Tuning a nanobody against a DUF1127 protein

The target, a DUF1127 family protein from Octadecabacter: MTTLTATFFSGTSLRSRFETFRAQLDEKVAKRKIYQTTLKELEQCSARDLQDLGIAPSSIQQIAHEAAYGA

The starting nanobody: QVQLQESGGGLVQPGGSLRLSCAASGSISYILLAGWYRQAPGKQREQVATINIQGSTKYADSVKGRFTISRDNAKNTVYLQMNSLKPEDTAVYYCNAKYLDGSGTLQESWGQGTQVTVSS

The site is mostly helical. The target's I34, T37, T38 and E41 form one side, I63, E66 and A67 another, and L53 leads into a loop containing G54 and I55. Residues are numbered sequentially along each chain, not by an antibody scheme. All structures and binding effects here are computed predictions, not measurements.

At the start, the binder's CDR1 loop hydrogen-bonds to the target's A67 backbone through S29 and to E66 through Y30. Binder residues L32, L33, N52 and K98 gather around target L53, while binder Y30 and I53 rest on target I63. In CDR3, L100 lies against target T38, and the backbones of G104 and L106 hydrogen-bond to T38 and E41. Each mutant is made from the working design, the best binder so far, and compared with it.

Does swapping Q to D at position 54 and G to A at position 104 help or hurt? It hurts badly, the prediction says. Binder Q54 in CDR2 only grazes target G54, and G104 bonds to target T38. With a new negative charge at one and a methyl group at the other, no reliable bound structure emerges, so neither swap can be singled out.

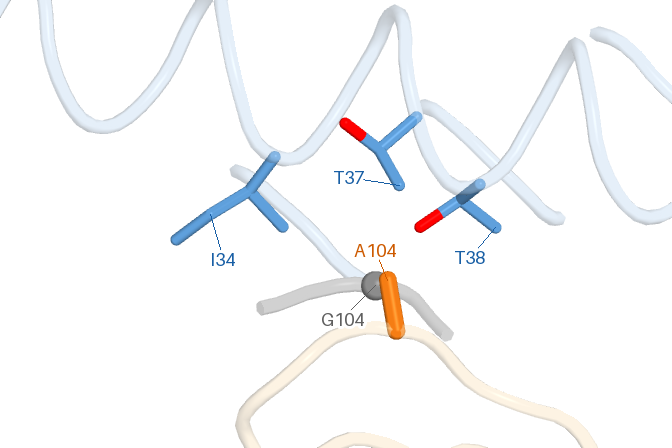
G to A at position 104 near target I34, T37 and T38, with the old side chain gray, the new one orange and target residues blue. The close-ups each come from a single predicted structure, whose polar contacts are dashed; some don't hold up in repeat predictions, and the text doesn't count them.

How does L to P at position 100 look for binding? Poor; predicted binding deteriorates. The leucine lies against target T38, whereas the proline meets E41 and the whole binder shifts. Binder N52 gains hydrogen bonds, but Y30 loses its hold on target I63 and E66. Proline's rigid backbone may reshape CDR3.

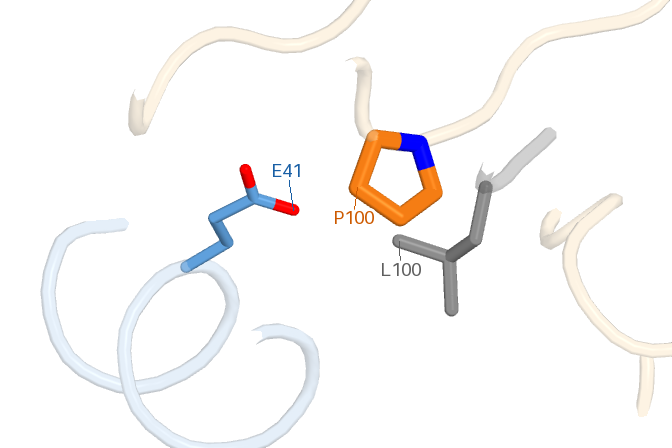
L to P at position 100 near target E41, with the old binder laid onto the new pose.

Would the binder bind better or worse with I to W at position 53, K to R at 98, T to R at 105 and L to I at 106? Better, by prediction, and this becomes the working design. Where isoleucine meets only target I63, the broad ring of W53 also covers S59 and Q62. I106 keeps the backbone bond to target E41 and adds packing there, and binder N52 gains a bond to the target's G54 backbone. R98 still leans on target L53, and position 105 stays peripheral. The extra buried surface may explain the gain, though no swap is isolated.

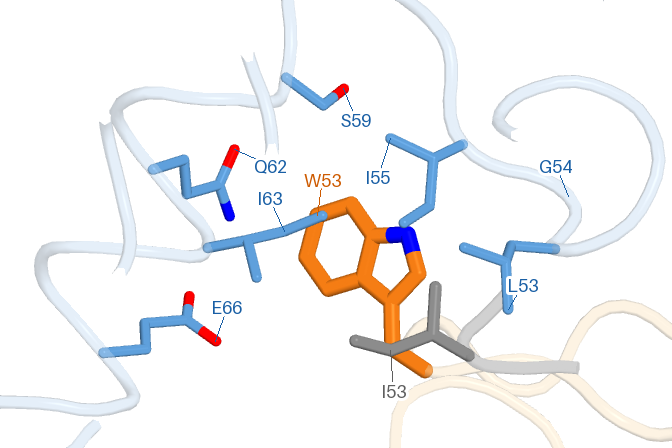
I to W at position 53 near target S59, Q62 and I63.

Consider L to D at position 32. Does it raise, lower or preserve binding? It lowers predicted binding. The leucine nestles against target L53, which the aspartate hardly reaches, and contacts rearrange, with binder N52 losing its bond to target G54. A short, charged side chain is probably a poor partner for this greasy patch.

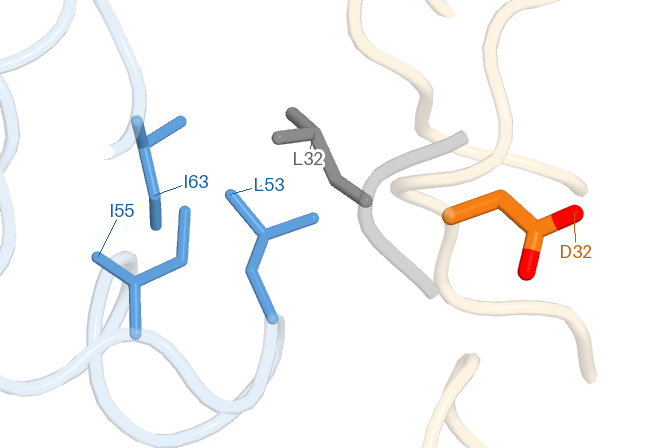
L to D at position 32 near target L53, I55 and I63.

Does W to H at position 53 reduce affinity? No, predicted affinity stays about the same. The smaller ring gives up target S59 and Q62, keeps I63 and picks up I55. Tryptophan's full reach thus seems dispensable, but with no gain, W53 stays.

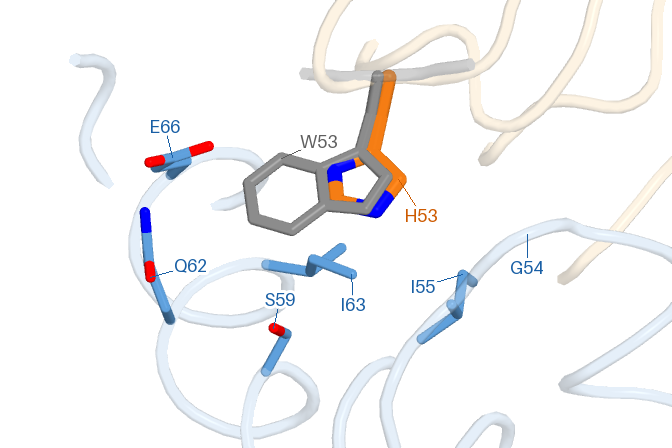
W to H at position 53 near target I55, S59, Q62 and I63.

Do L to M at position 32 and L to Y at position 33 help or hurt? They hurt predicted binding severely. Both new side chains still lie against target L53, and the bond to the target's G54 backbone passes from binder N52 to W53. These modest changes do not explain so large a loss.

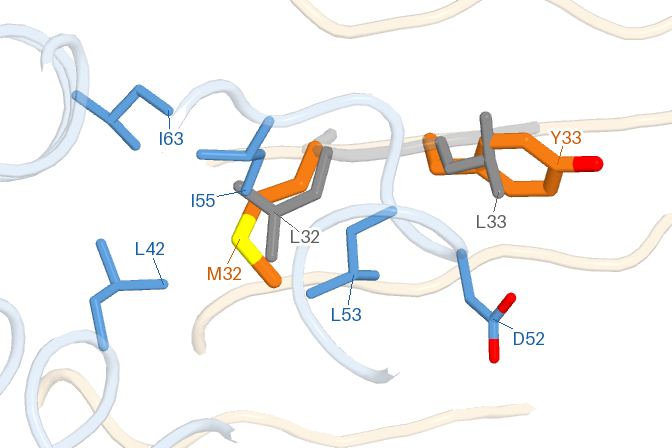
L to M at position 32 and L to Y at position 33 near target L53 and I55.

How do A to L at position 34 and G to A at position 104 look? Promising: predicted binding improves, and both join the working design. Binder position 34 has no lasting target contact before or after. A104 trades glycine's backbone bond to target T38 for packing against T37 and T38, whose methyl groups suit a small nonpolar partner. L34 could contribute indirectly, so the credit is shared. The earlier failure with A104 may reflect its partner D54 or the different background.

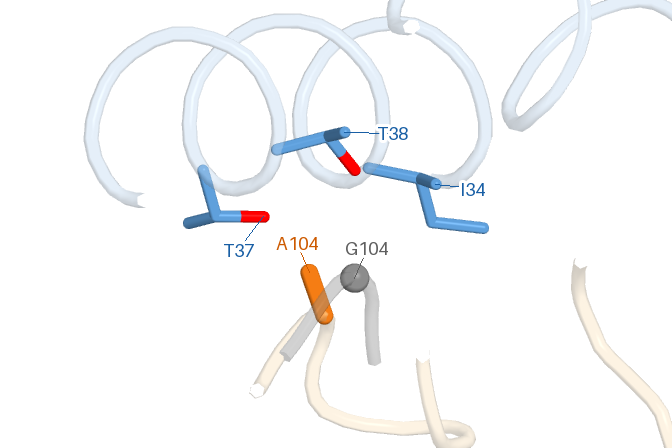
G to A at position 104 near target I34, T37 and T38.

Would the binder bind better or worse after Y to H at position 30? Far worse, according to the model. Tyrosine spans target I63, E66 and A67 and hydrogen-bonds to E66. The smaller, more polar histidine loses both the I63 contact and the bond, and either loss could matter.

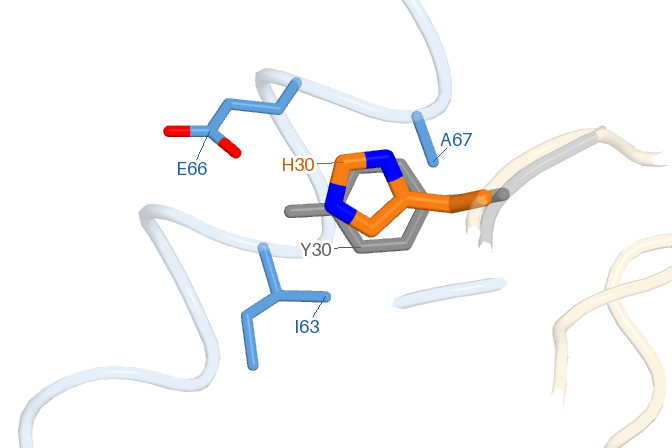
Y to H at position 30 near target I63, E66 and A67.

Consider W to Y at position 53 with L to V at position 100. Is binding raised, lowered or preserved? Lowered sharply, in the prediction. Y53 leaves target S59 and Q62 for I55 while keeping I63, much as histidine does harmlessly. V100 presses on target T38, which the leucine by now only brushes, and binder I106 loses its backbone bond to E41. That hints at a disturbed CDR3, without clearing the tyrosine.

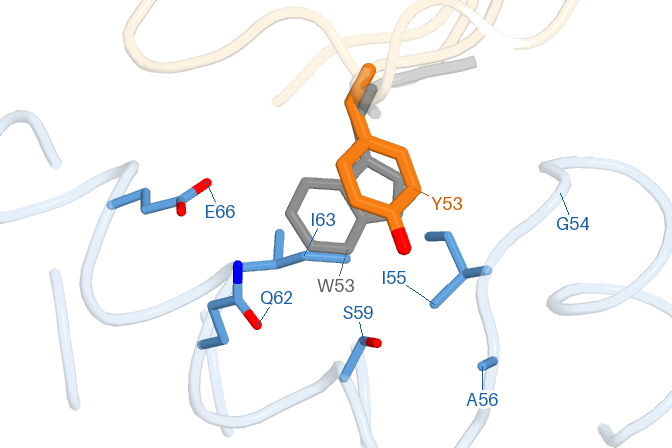
W to Y at position 53 near target I55, S59, Q62 and I63.

Does S to L at position 29 reduce affinity? No, it raises predicted affinity, and L29 enters the working design. The serine no longer holds any steady contact, whereas leucine reaches target I34 and A67. This lone swap likely succeeds by covering nonpolar surface that serine leaves unused.

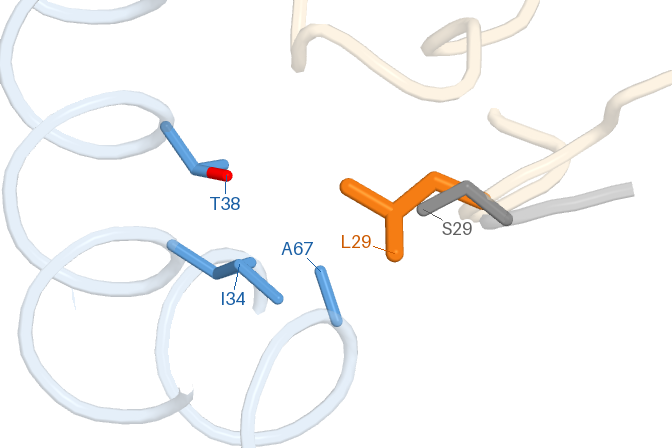
S to L at position 29 near target I34, T38 and A67.

Do Y to F at position 30, W to I at 53, Y to L at 99 and I to L at 106 help or hurt? Together they hurt greatly, as modelled. F30 keeps tyrosine's packing but has no hydroxyl to bond with target E66, and binder I53 retreats to target I63 alone. Position 106 keeps its contacts with target E41. Position 99 has no steady contact either way, though it could support the loop. The blame cannot be divided.

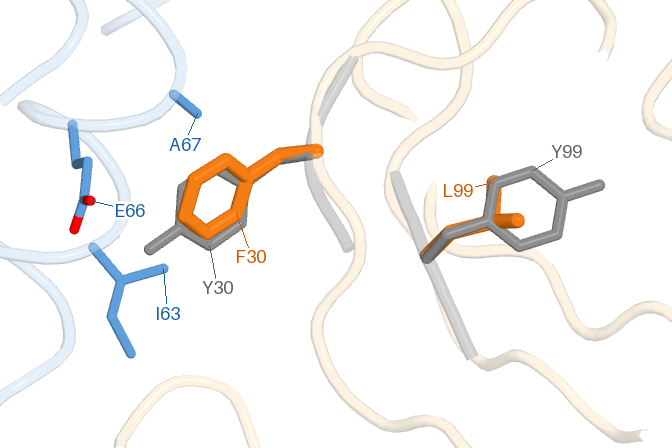
Y to F at position 30 and Y to L at position 99, with target I63, E66 and A67.

How does the combination of L to V at position 32, R to H at 98, R to L at 105 and I to F at 106 look? Very poor; computed binding falls steeply. V32 moves from target L53 to I55, H98 stays on L53, and F106 reaches L53 while still holding E41. Position 105 remains marginal. Repacking around target L53 may be costly, but the contacts show no clear cause.

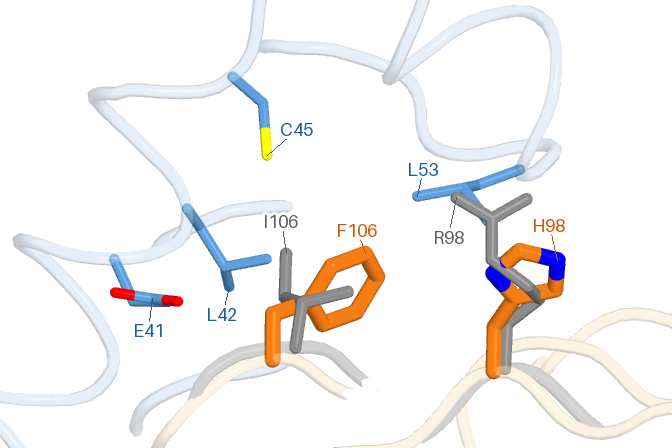
I to F at position 106 and R to H at position 98 near target E41, L42, C45 and L53.

Would the binder bind better or worse after A to L at position 104? Much worse, the model suggests. Alanine sits on target T37 and T38. Leucine gives up T38 and extends to target I34, which binder L29 then loses. The larger side chain apparently competes for space that is already filled.

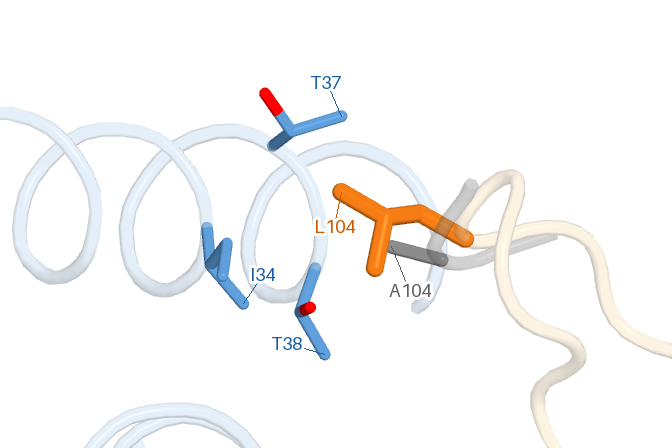
A to L at position 104 near target I34, T37 and T38.

Consider L to I at both positions 29 and 32. Does this raise, lower or preserve binding? It is expected to lower it. I29 still meets target I34 and A67, and I32 adds target I55 to its L53 contact. The contacts do not explain the decline, though isoleucine's branch next to the backbone may fit CDR1 less comfortably.

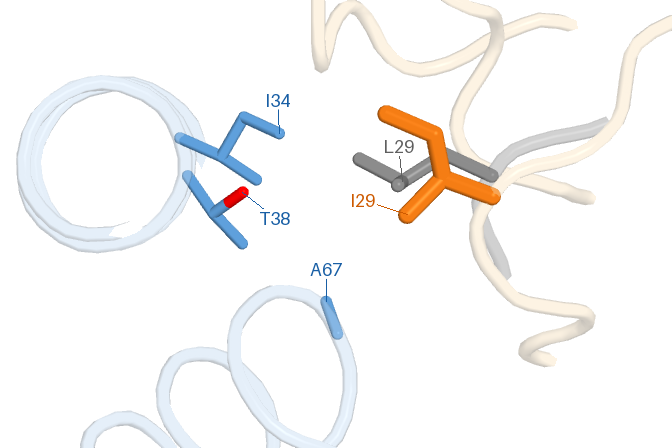
L to I at position 29 near target I34, T38 and A67.

Do L to F at position 33 and I to V at position 106 reduce affinity? Yes, predicted affinity drops. F33 stays on target L53, and V106 keeps both the bond and the packing with target E41. With the same partners, the cause is unclear; the ring may be too bulky, or the valine too short.

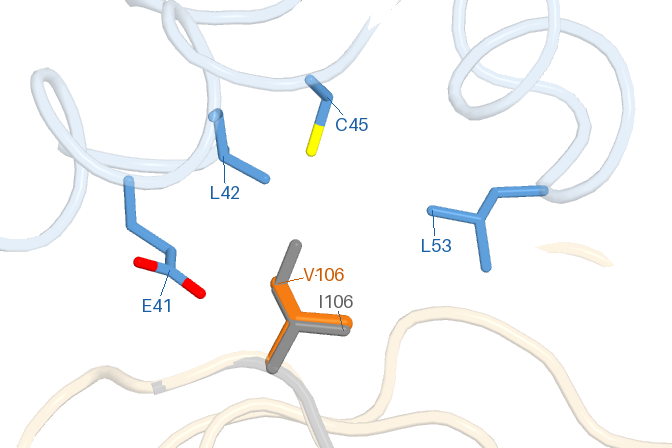
I to V at position 106 near target E41, L42, C45 and L53.

Does Y to M at position 30 help or hurt? Neither; predicted binding is similar, and Y30 is kept. Methionine covers target I63, E66 and A67 without the hydrogen bond, while binder L32, N52 and L100 gain some packing. Set beside histidine, this suggests that nonpolar contact with I63 matters more than the bond. Phenylalanine's failure may then stem from its companion swaps.

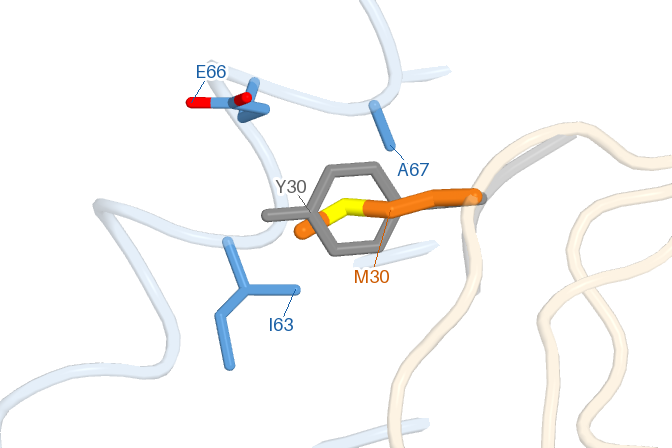
Y to M at position 30 near target I63, E66 and A67.

How do L to I at position 100 and S to A at position 103 look? Poor, with weaker predicted binding. Position 103 only skims target T37 either way. I100 settles on target T38 more firmly than leucine, but binder L29 loses target I34 and A67, and I106 loses its bond to E41. That bond also vanishes in the V100 mutant, so branching next to the backbone here may distort CDR3.

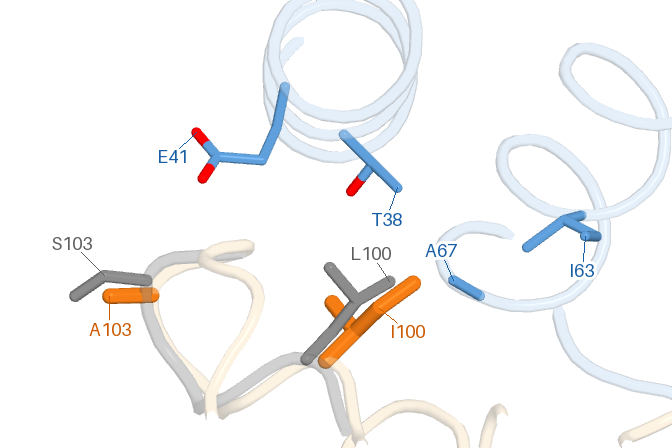
L to I at position 100 and S to A at position 103, with target T38, E41, I63 and A67.

Would the binder bind better or worse with L to N at position 32 and R to S at position 98? Far worse, in the prediction, with no dependable bound arrangement. Both old side chains rest on target L53, and their small polar replacements probably cannot cover it.

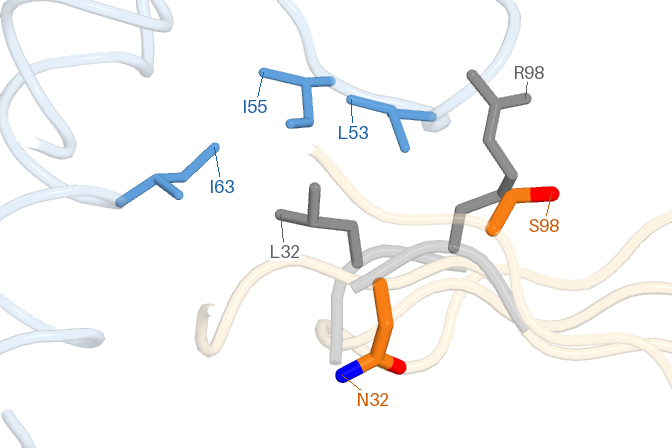
L to N at position 32 and R to S at position 98 near target L53, I55 and I63.

Consider L to F at position 33, L to Q at 100, R to L at 105 and I to K at 106. Do they raise, lower or preserve binding? They lower predicted binding drastically. Beforehand, L33 lies on target L53 and I106 holds E41, while L100 and R105 make only glancing contact. The mutant has no trustworthy docked structure, so there is no telling which swap is responsible, and a lysine offered near acidic E41 does not rescue it.

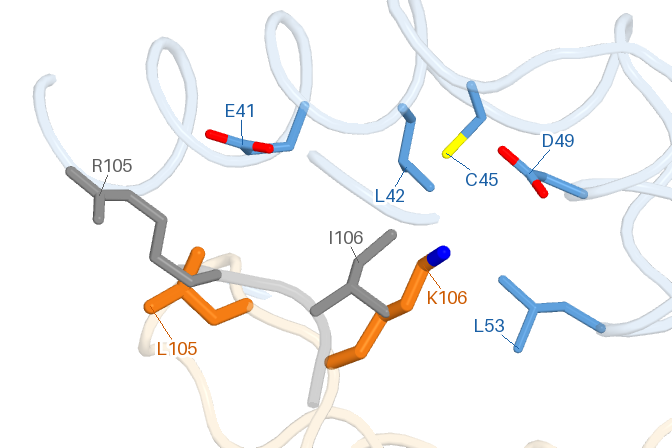
I to K at position 106 and R to L at position 105 near target E41, D49 and L53.

The best design overall is the working design, carrying L29, L34, W53, R98, A104, R105 and I106. It has a confidently modelled interface and is predicted to bind far better than the start.

Its sequence: QVQLQESGGGLVQPGGSLRLSCAASGSILYILLLGWYRQAPGKQREQVATINWQGSTKYADSVKGRFTISRDNAKNTVYLQMNSLKPEDTAVYYCNARYLDGSARIQESWGQGTQVTVSS

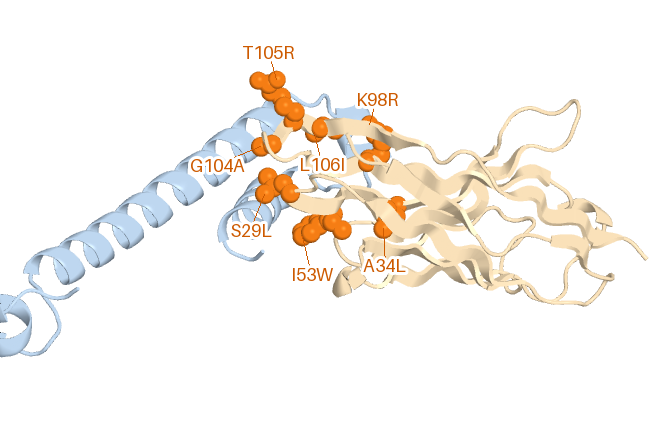
The final complex, with the target pale blue, the binder pale orange and side chains that differ from the start as orange spheres.

The predictions favor a largely nonpolar grip on this target. They favor leucine at binder position 29 for target I34 and A67, and tyrosine or methionine at 30 to cover I63, E66 and A67. Target L53 is best served by leucines at binder positions 32 and 33 and a long side chain such as arginine at 98. At binder position 53, tryptophan and histidine do about equally well against target I63. Alanine fits at 104 against target T37 and T38, and isoleucine at 106 against E41. Hydrogen bonds from binder N52 to the target's G54 backbone and from the I106 backbone to target E41 complete the interface.

The predictions argue against aspartate at binder position 32, histidine at 30, proline at 100 and leucine's bulk at 104. Less certainly, since these swaps come in groups, they disfavor aromatic rings at 33 and valine or isoleucine at 100. A new contact seems most useful where it covers free nonpolar surface without displacing a neighbor.